Scientist: What makes this site hard to bind? The target is a calponin-homology domain-containing protein from Rhabditida, and the binder is a nanobody.

Colleague: Its chemistry is mixed. Oily side chains sit among several acids, with a few basic residues close by, so a binder has to cover grease and also answer charge. Both the structures and the verdicts here are computed: designs are ranked by how good the interface is predicted to be, not by measured affinity.

Scientist: Here are the two chains, each numbered sequentially from its first residue.

Target: MAARTNMFKQMDRVNSSTSPRLMNPNSIKDALLRWVQSRIQGYPNVNVTNFSSSWADGMAFCALIHRFAPDAFDFNKLDAKNRRQNFELAFRVAEEHGICPLLEVDDMILMGDRPDWKCVFTYVQCFYKQFRDHP

Starting nanobody: QVQLQESGGGLVQAGGSLRLSCAASGSILDMITLGWYRQAPGKQRELVAVIQGGRIGYADSVKGRFTISRDNAKNTVYLQMDSLRPEDTAVYYCNARLWAEPGERYWGQGTQVTVSS

Here is the predicted structure of the unmutated complex.
Amino acid sequence: MAARTNMFKQMDRVNSSTSPRLMNPNSIKDALLRWVQSRIQGYPNVNVTNFSSSWADGMAFCALIHRFAPDAFDFNKLDAKNRRQNFELAFRVAEEHGICPLLEVDDMILMGDRPDWKCVFTYVQCFYKQFRDHP
Amino acid sequence: QVQLQESGGGLVQAGGSLRLSCAASGSILDMITLGWYRQAPGKQRELVAVIQGGRIGYADSVKGRFTISRDNAKNTVYLQMDSLRPEDTAVYYCNARLWAEPGERYWGQGTQVTVSS
């Protein structure tokens, strides 16, 4: 919790341009959410609006890693119903590209439509850290 | 390094209850997940209950019968198992993963639960 709070403040400064004096958790969450949405623009049938249910079928993770590794797999062959397969693919490809393996497939499946938002948020921050300089 | 020690297993008749405990040598507040796995003879180990951050998940086979909880002051995770069935017979393992070392998984030695018909 504490380590993620410091990371959140740094994220807010990056997204807010010039005035980092006011920090709050919703601002940090919104900044990372907007970054994700910008990066996955154009991916069909992926609508990220939060850090919980939006990630529950694994398609958002697949879209995000595919944006930075488009040759790793064919996104258009994926099916939202294949949740386990989607998590397995996304987490494997993400780890191959330097993303720390915070989330486990079994855990995500057990959480159903309500994975813990803080855990998902922290994992997605690893994508931002790894790819923030990527065009 | 975290050490995990399970206790509370035993022999129980179908319909009965058991409460498993998992004592941790380190603070459970430092953990991404705290979970209970089980492994029946000849089967692969399966996750049955997990605390992921502030939320709890259960396998369908145990929903409504098992309850995972934690006591942060005692560094202990519990699995309350009610309405036990013979198919719940297994070795139950406590498991944890740390925020500080996200690739590391820690396991207990296991505790046997046997449910007789």

Colleague: The target's surface includes Cys100 to Glu104, the helix residues Asp106 to Met111, and the stretch from Arg114 to Thr122. The starting nanobody is the first reference.

Scientist: Trial 1 makes two changes in the binder's CDR2, G53L and Y58A. Gly53 only grazes the target's Asp116 and Cys119, and Tyr58 lightly touches Leu110. What happens?

Colleague: The pair is predicted to bind far more weakly, so the reference stays. The model finds no dependable placement for either new residue. Leu is much bulkier than Gly, so crowding is possible, but the two changes can't be separated.

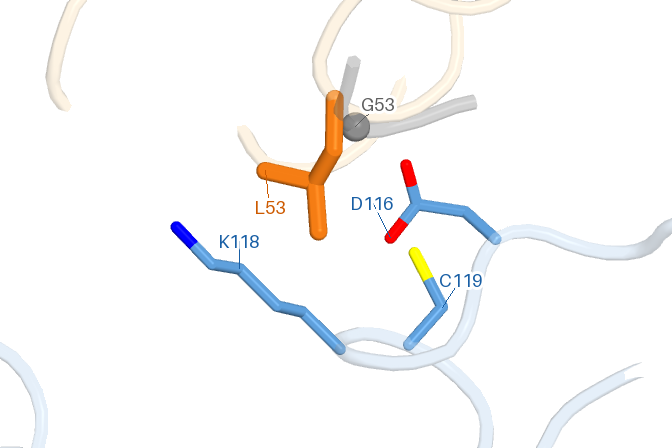
Close-up of G53L, with the old side chain gray, the new one orange, and the target's Asp116, Lys118 and Cys119 blue. Only one of the repeated predictions is pictured each time, with dashes for its possible hydrogen bonds; the description keeps to bonds found in a majority of the models.

Scientist: Trial 2 combines G53S with P102Y. Gly53 is as before; Pro102, in the binder's CDR3, rests against the target's Cys100.

Colleague: Again the prediction is far weaker binding, and the reference holds. Neither Ser53 nor Tyr102 is placed with any confidence. Tyr is larger and more polar than Pro, which may not suit the spot by Cys100, though Ser53 could equally be at fault.

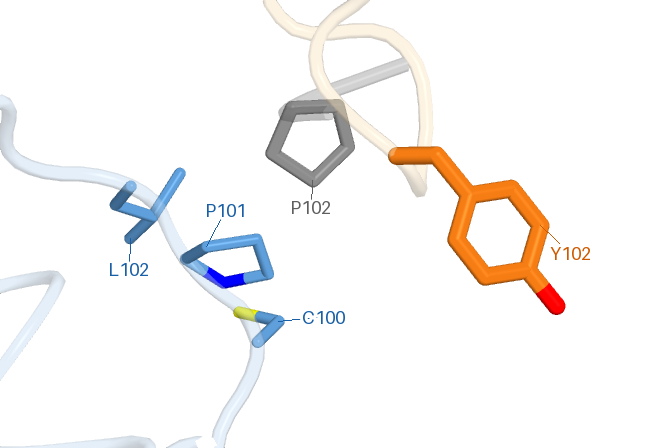
Close-up of P102Y, the variant laid onto the earlier design's pose, with the target's Cys100, Pro101 and Leu102.

Scientist: Trial 3 tests P102D alone, so the same contact with the target's Cys100 is at stake.

Colleague: This variant, too, is predicted to bind far more weakly than the reference, which is kept. Asp102 has no reliable position in the model. A likely reason is that a charged side chain replaces a nonpolar one that lay against Cys100.

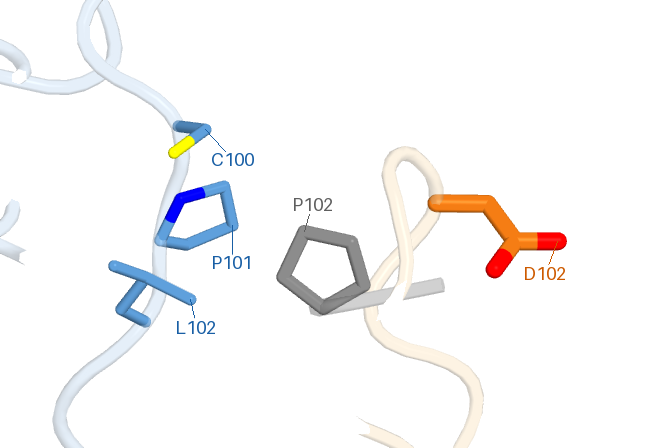
Close-up of P102D, the variant laid onto the earlier design's pose, with the target's Cys100, Pro101 and Leu102.

Scientist: Trial 4 is G53D by itself. Gly53 has only those faint touches on the target's Asp116 and Cys119.

Colleague: Binding is predicted to be far weaker, and the reference is unchanged. The model can't place Asp53 with confidence. It would bring a negative charge near the target's Asp116, and repulsion between the two is a reasonable inference.

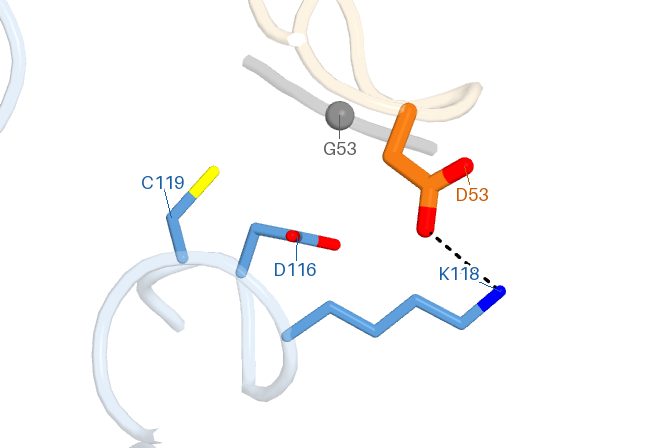
Close-up of G53D, with the target's Asp116, Lys118 and Cys119.

Scientist: Trial 5 moves one residue along CDR2, with G54H. Gly54 uses its backbone to hydrogen-bond the target's Asp116.

Colleague: With His there, the design is predicted to bind far more weakly; the reference remains. His54 keeps the backbone bond to Asp116, but the neighbouring Arg55 of the binder loses its hydrogen bonds to the target's Ser52 and to the backbone of Pro115. Those contacts alone don't clearly account for so large a drop.

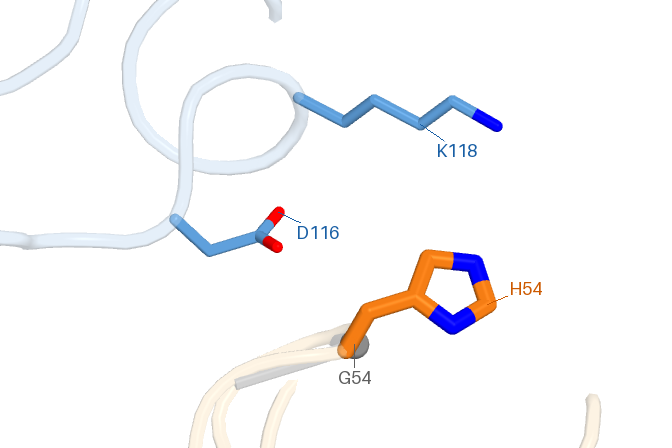
Close-up of G54H, with the target's Asp116 and Lys118.

Scientist: Trial 6 turns to CDR3 with R97G and G103N. Arg97 is busy: it forms a salt bridge with the target's Glu104, lies against it, and hydrogen-bonds the backbone of Pro101 and Leu102. Gly103 just meets Pro101.

Colleague: The double variant is predicted to bind far more weakly, so neither change is carried forward. No trustworthy position emerges for Gly97 or Asn103. Losing Arg97's positive charge beside an acid probably hurts, but G103N came with it and may share the blame.

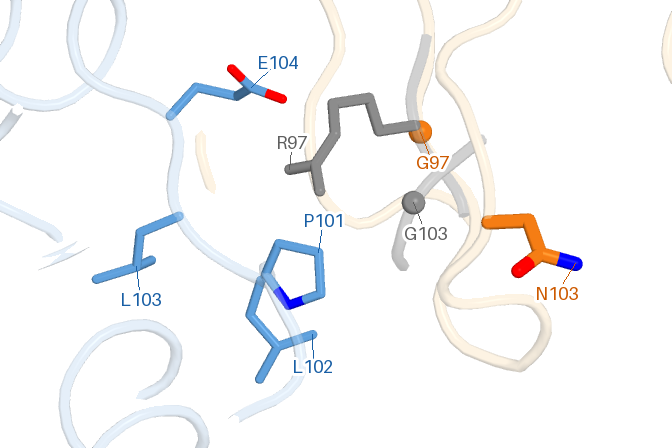
Close-up of R97G and G103N, the variant laid onto the earlier design's pose, with the target's Pro101, Leu102, Leu103 and Glu104.

Scientist: Trial 7 returns to position 54 with G54L. The residue being replaced is still Gly, with its backbone bond to the target's Asp116.

Colleague: Far weaker binding is predicted, and the reference stands. The backbone bond survives. The binder's Ile32 now reaches the target's Cys119 and Arg55 reaches Met111, but Arg55 loses its bonds to Ser52 and the Pro115 backbone, and Arg97 loses its bond to the Leu102 backbone. An oily side chain has little to offer the charged residues here, which may be part of the reason.

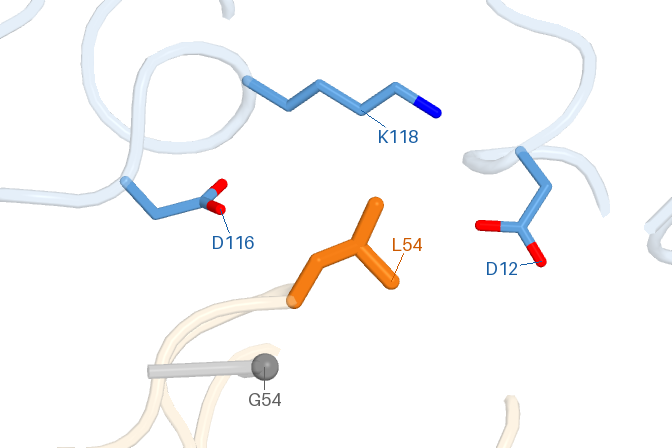
Close-up of G54L, with the target's Asp12, Asp116 and Lys118.

Scientist: Trial 8 is Q52G, also in CDR2. Gln52 lies against the target's Met111, Asp116 and Cys119, and its side chain hydrogen-bonds the backbone of Asp116.

Colleague: Without that side chain, the nanobody is predicted to bind far more weakly, and the reference is kept. The model gives no firm placement for Gly52. Gly has no side chain to cover those three residues or make the bond, which plausibly explains the drop.

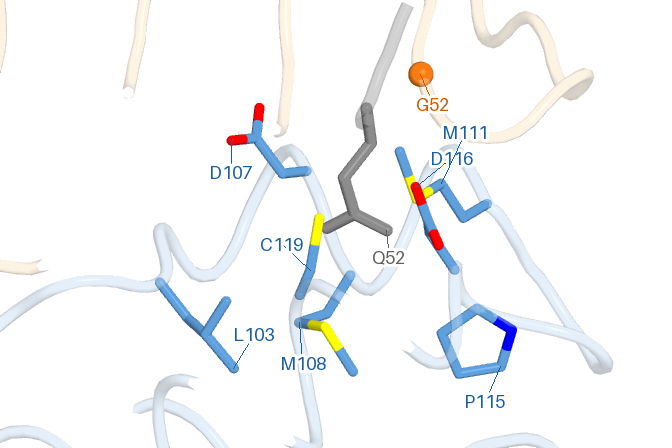
Close-up of Q52G, with the target's Leu103, Asp107, Met108, Met111, Pro115, Asp116 and Cys119.

Scientist: Trial 9 is G54E. As before, Gly54 offers only its backbone bond to the target's Asp116.

Colleague: This one is predicted to bind more tightly, and it becomes the new reference, with Glu54 carried forward. The backbone bond stays, and Glu54 adds a salt bridge to the target's Lys118. Arg55 loses the same two bonds as with His54 and Leu54, so that loss can't by itself decide the outcome. The opposite charge facing Lys118 is the likely difference.

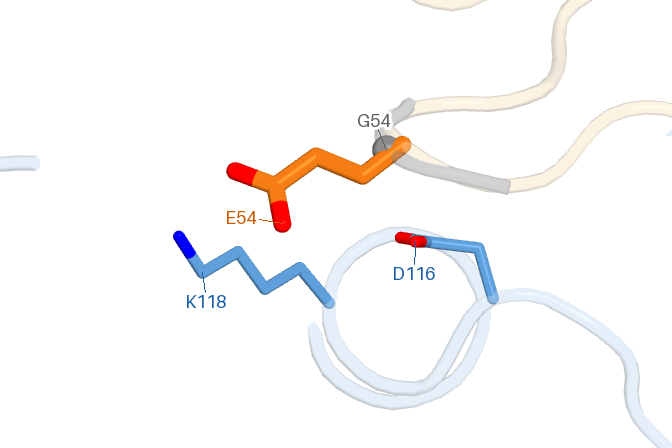
Close-up of G54E, with the target's Asp116 and Lys118.

Scientist: Trial 10 pairs T33N in CDR1 with Q52R. Thr33 slightly touches the target's Asp107, while Gln52 still covers Met111, Asp116 and Cys119 and bonds the Asp116 backbone.

Colleague: Together they are predicted to bind far more weakly than the reference, which stays. Neither new residue settles into a position the model trusts. Arg52 would put a charge near the nonpolar Met111, a possible cost, but the trial doesn't show which change does the damage.

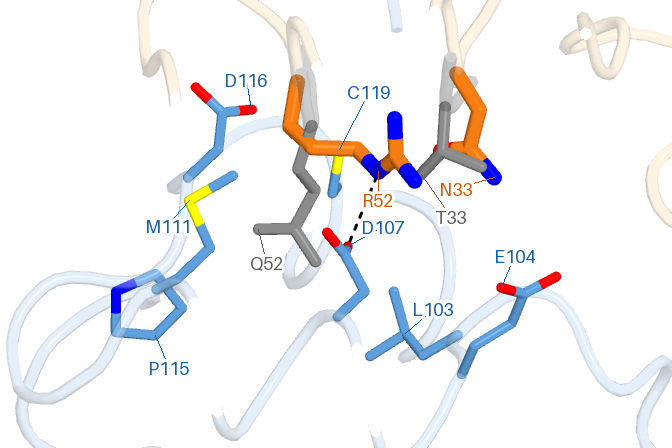
Close-up of Q52R and T33N, with the target's Leu103, Glu104, Asp107, Met111, Pro115, Asp116 and Cys119.

Scientist: Trial 11 is G57V in CDR2, where Gly57 makes slight contact with the target's Leu110 and Met111.

Colleague: The prediction is far weaker binding, so Gly57 stays in the reference. Val57 has no dependable placement. Val should like oily neighbours, so the problem may be its size in a spot that suits Gly.

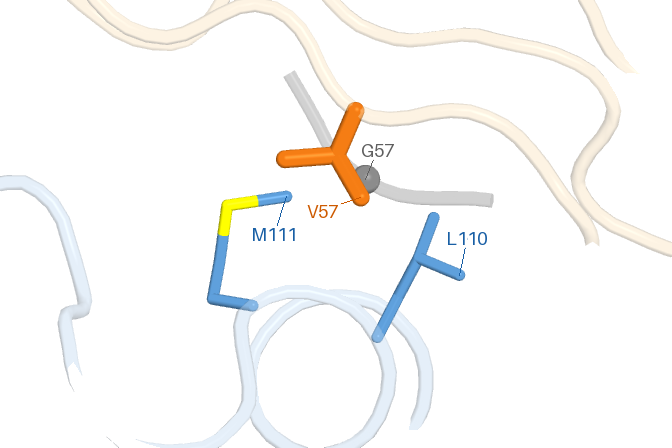
Close-up of G57V, with the target's Leu110 and Met111.

Scientist: Trial 12 is R55D. In the current reference, Arg55 lies against the target's Arg114 and Asp116, and its side chain hydrogen-bonds the Arg114 backbone.

Colleague: Reversing the charge is predicted to bind far more weakly; the reference keeps Arg55. Asp55 still rests on Asp116, but now as one negative charge beside another, and the bond to Arg114 is gone. Repulsion is the probable reason.

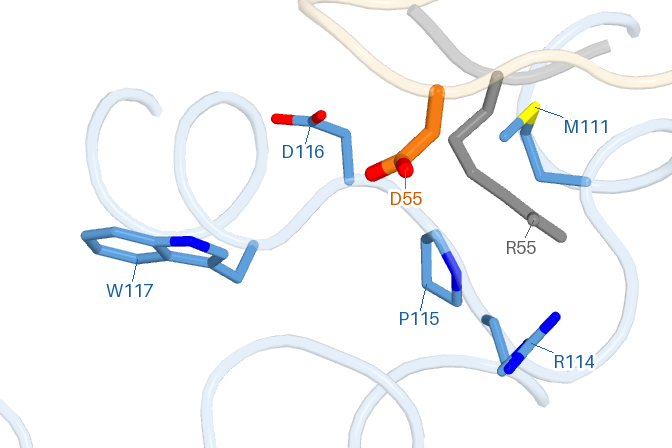
Close-up of R55D, with the target's Met111, Arg114, Pro115, Asp116 and Trp117.

Scientist: Trial 13 is R105H in CDR3. Arg105 lies against the target's Glu104 and forms a salt bridge with it.

Colleague: The variant is predicted to bind more tightly and becomes the reference, so His105 is carried forward. His105 still lies against Glu104, with a hydrogen bond in place of the salt bridge. Meanwhile the binder's Arg97 gains a salt bridge to the target's Asp107. Perhaps the acids are now better shared between the two residues.

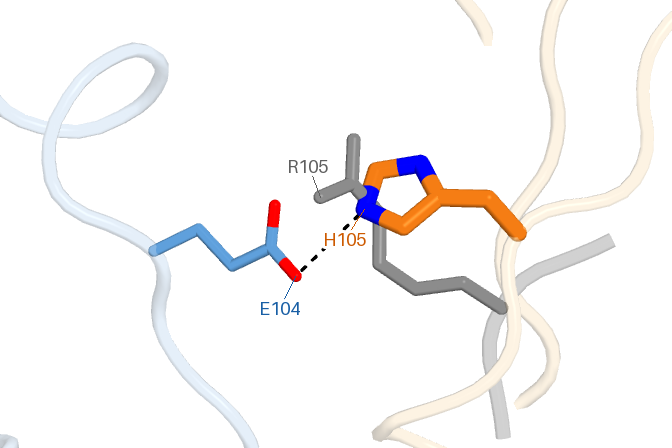
Close-up of R105H, with the target's Glu104.

Scientist: Trial 14 changes positions 33 and 52 together again, with T33S and Q52M. Thr33 has its light touch on the target's Asp107; Gln52 has its contacts with Met111, Asp116 and Cys119 and its bond to the Asp116 backbone.

Colleague: Tighter binding is predicted for this pair, and both changes enter the new reference. Ser33 hydrogen-bonds Asp107. Met52 gives up Asp116 but lies against Met108, Met111 and Cys119, and Arg55 also reaches Met111. A nonpolar side chain fits that greasy patch, though the trial doesn't divide the gain between the two changes.

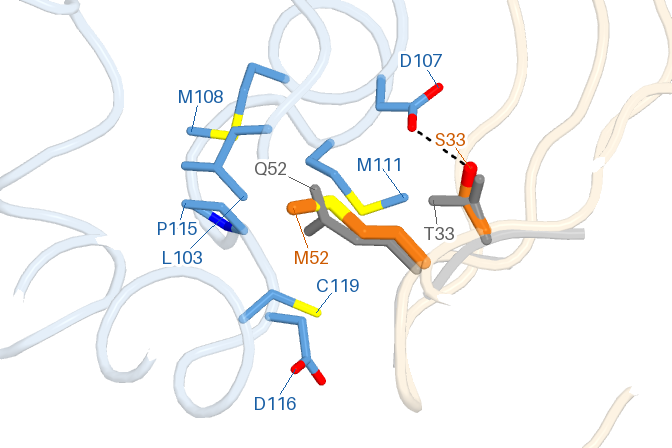
Close-up of Q52M and T33S, with the target's Leu103, Asp107, Met108, Met111, Pro115, Asp116 and Cys119.

Scientist: Trial 15 is Y58F, which removes only the hydroxyl from Tyr58, a residue in slight contact with the target's Leu110.

Colleague: It is predicted to bind about as tightly as the reference, which is left as it was. Phe58 makes the same slight contact with Leu110. The hydroxyl apparently does little here, as might be expected beside a nonpolar residue.

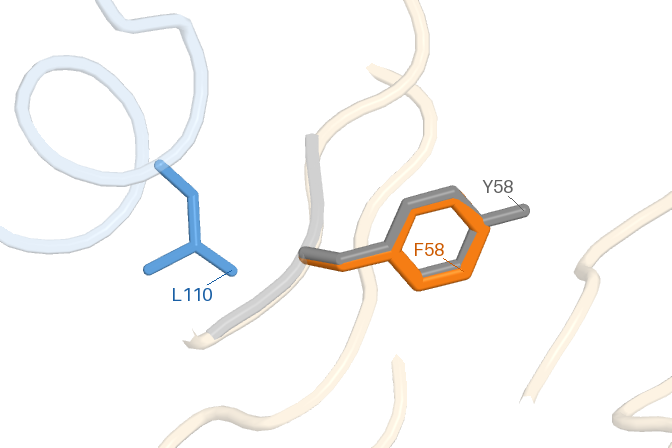
Close-up of Y58F, the old binder laid onto the new pose, with the target's Leu110.

Scientist: Trial 16 puts Lys at two CDR3 positions, R97K and H105K. Arg97 pairs with the target's Asp107, lies against Glu104 and bonds the Leu102 backbone; His105 hydrogen-bonds Glu104 and lies against it.

Colleague: No real difference from the reference is predicted, so neither Lys is adopted. Lys97 keeps the salt bridge to Asp107 and the contact with Glu104 but loses the Leu102 bond. Lys105 forms a salt bridge with Glu104, and the binder's Tyr37 gains a hydrogen bond to Asp106. Positive charge facing the acids is preserved, which probably explains the balance.

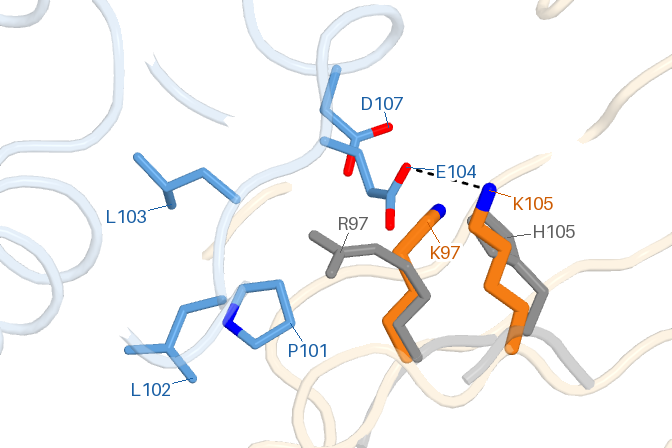
Close-up of R97K and H105K, with the target's Pro101, Leu102, Leu103, Glu104 and Asp107.

Scientist: Which design stands at the end?

Colleague: The reference from trial 14, which carries T33S, Q52M, G54E and R105H. It is predicted to bind far more tightly than the starting nanobody.

Final nanobody: QVQLQESGGGLVQAGGSLRLSCAASGSILDMISLGWYRQAPGKQRELVAVIMGERIGYADSVKGRFTISRDNAKNTVYLQMDSLRPEDTAVYYCNARLWAEPGEHYWGQGTQVTVSS

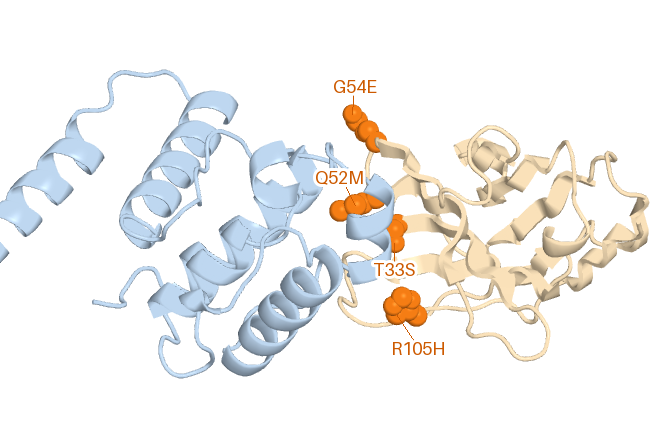
The whole final complex, with the target pale blue, the binder pale orange, and the side chains that differ from the start shown as orange spheres.

Scientist: So what does this target want from a binder?

Colleague: The predictions favor matching each part of the surface in kind. At binder position 54, they favor an acid that can pair with the target's Lys118; His and Leu both fare far worse. Position 55 should stay Arg, near Asp116 and the Arg114 backbone, because Asp there is strongly disfavored.

Position 52 needs a real side chain, since Gly alone fails. Met suits the patch of Met108, Met111 and Cys119, but its gain came together with Ser33, which bonds Asp107. Arg52 failed only alongside Asn33, so that verdict is less certain.

Scientist: And CDR3?

Colleague: Positions 97 and 105 face the acids Glu104 and Asp107. Arg97 with His105 does well, and Lys at both is about equal. Gly97 looks poor, though it was tried only with G103N. Pro102 should stay beside Cys100; Asp there fails on its own.

Scientist: What else should be left alone?

Colleague: Gly53 and Gly57. Asp53 and Val57 each fail alone, while Leu53 and Ser53 failed in company. At position 58, Phe serves as well as Tyr; Ala was tried only with G53L, so its own effect is unknown. The oily contacts from Ile32, Leu47, Val50 and Trp99 were never varied, so keeping them is the cautious choice. Above all, avoid placing a negative charge next to Asp116, or trading away the side chains that answer the target's acids.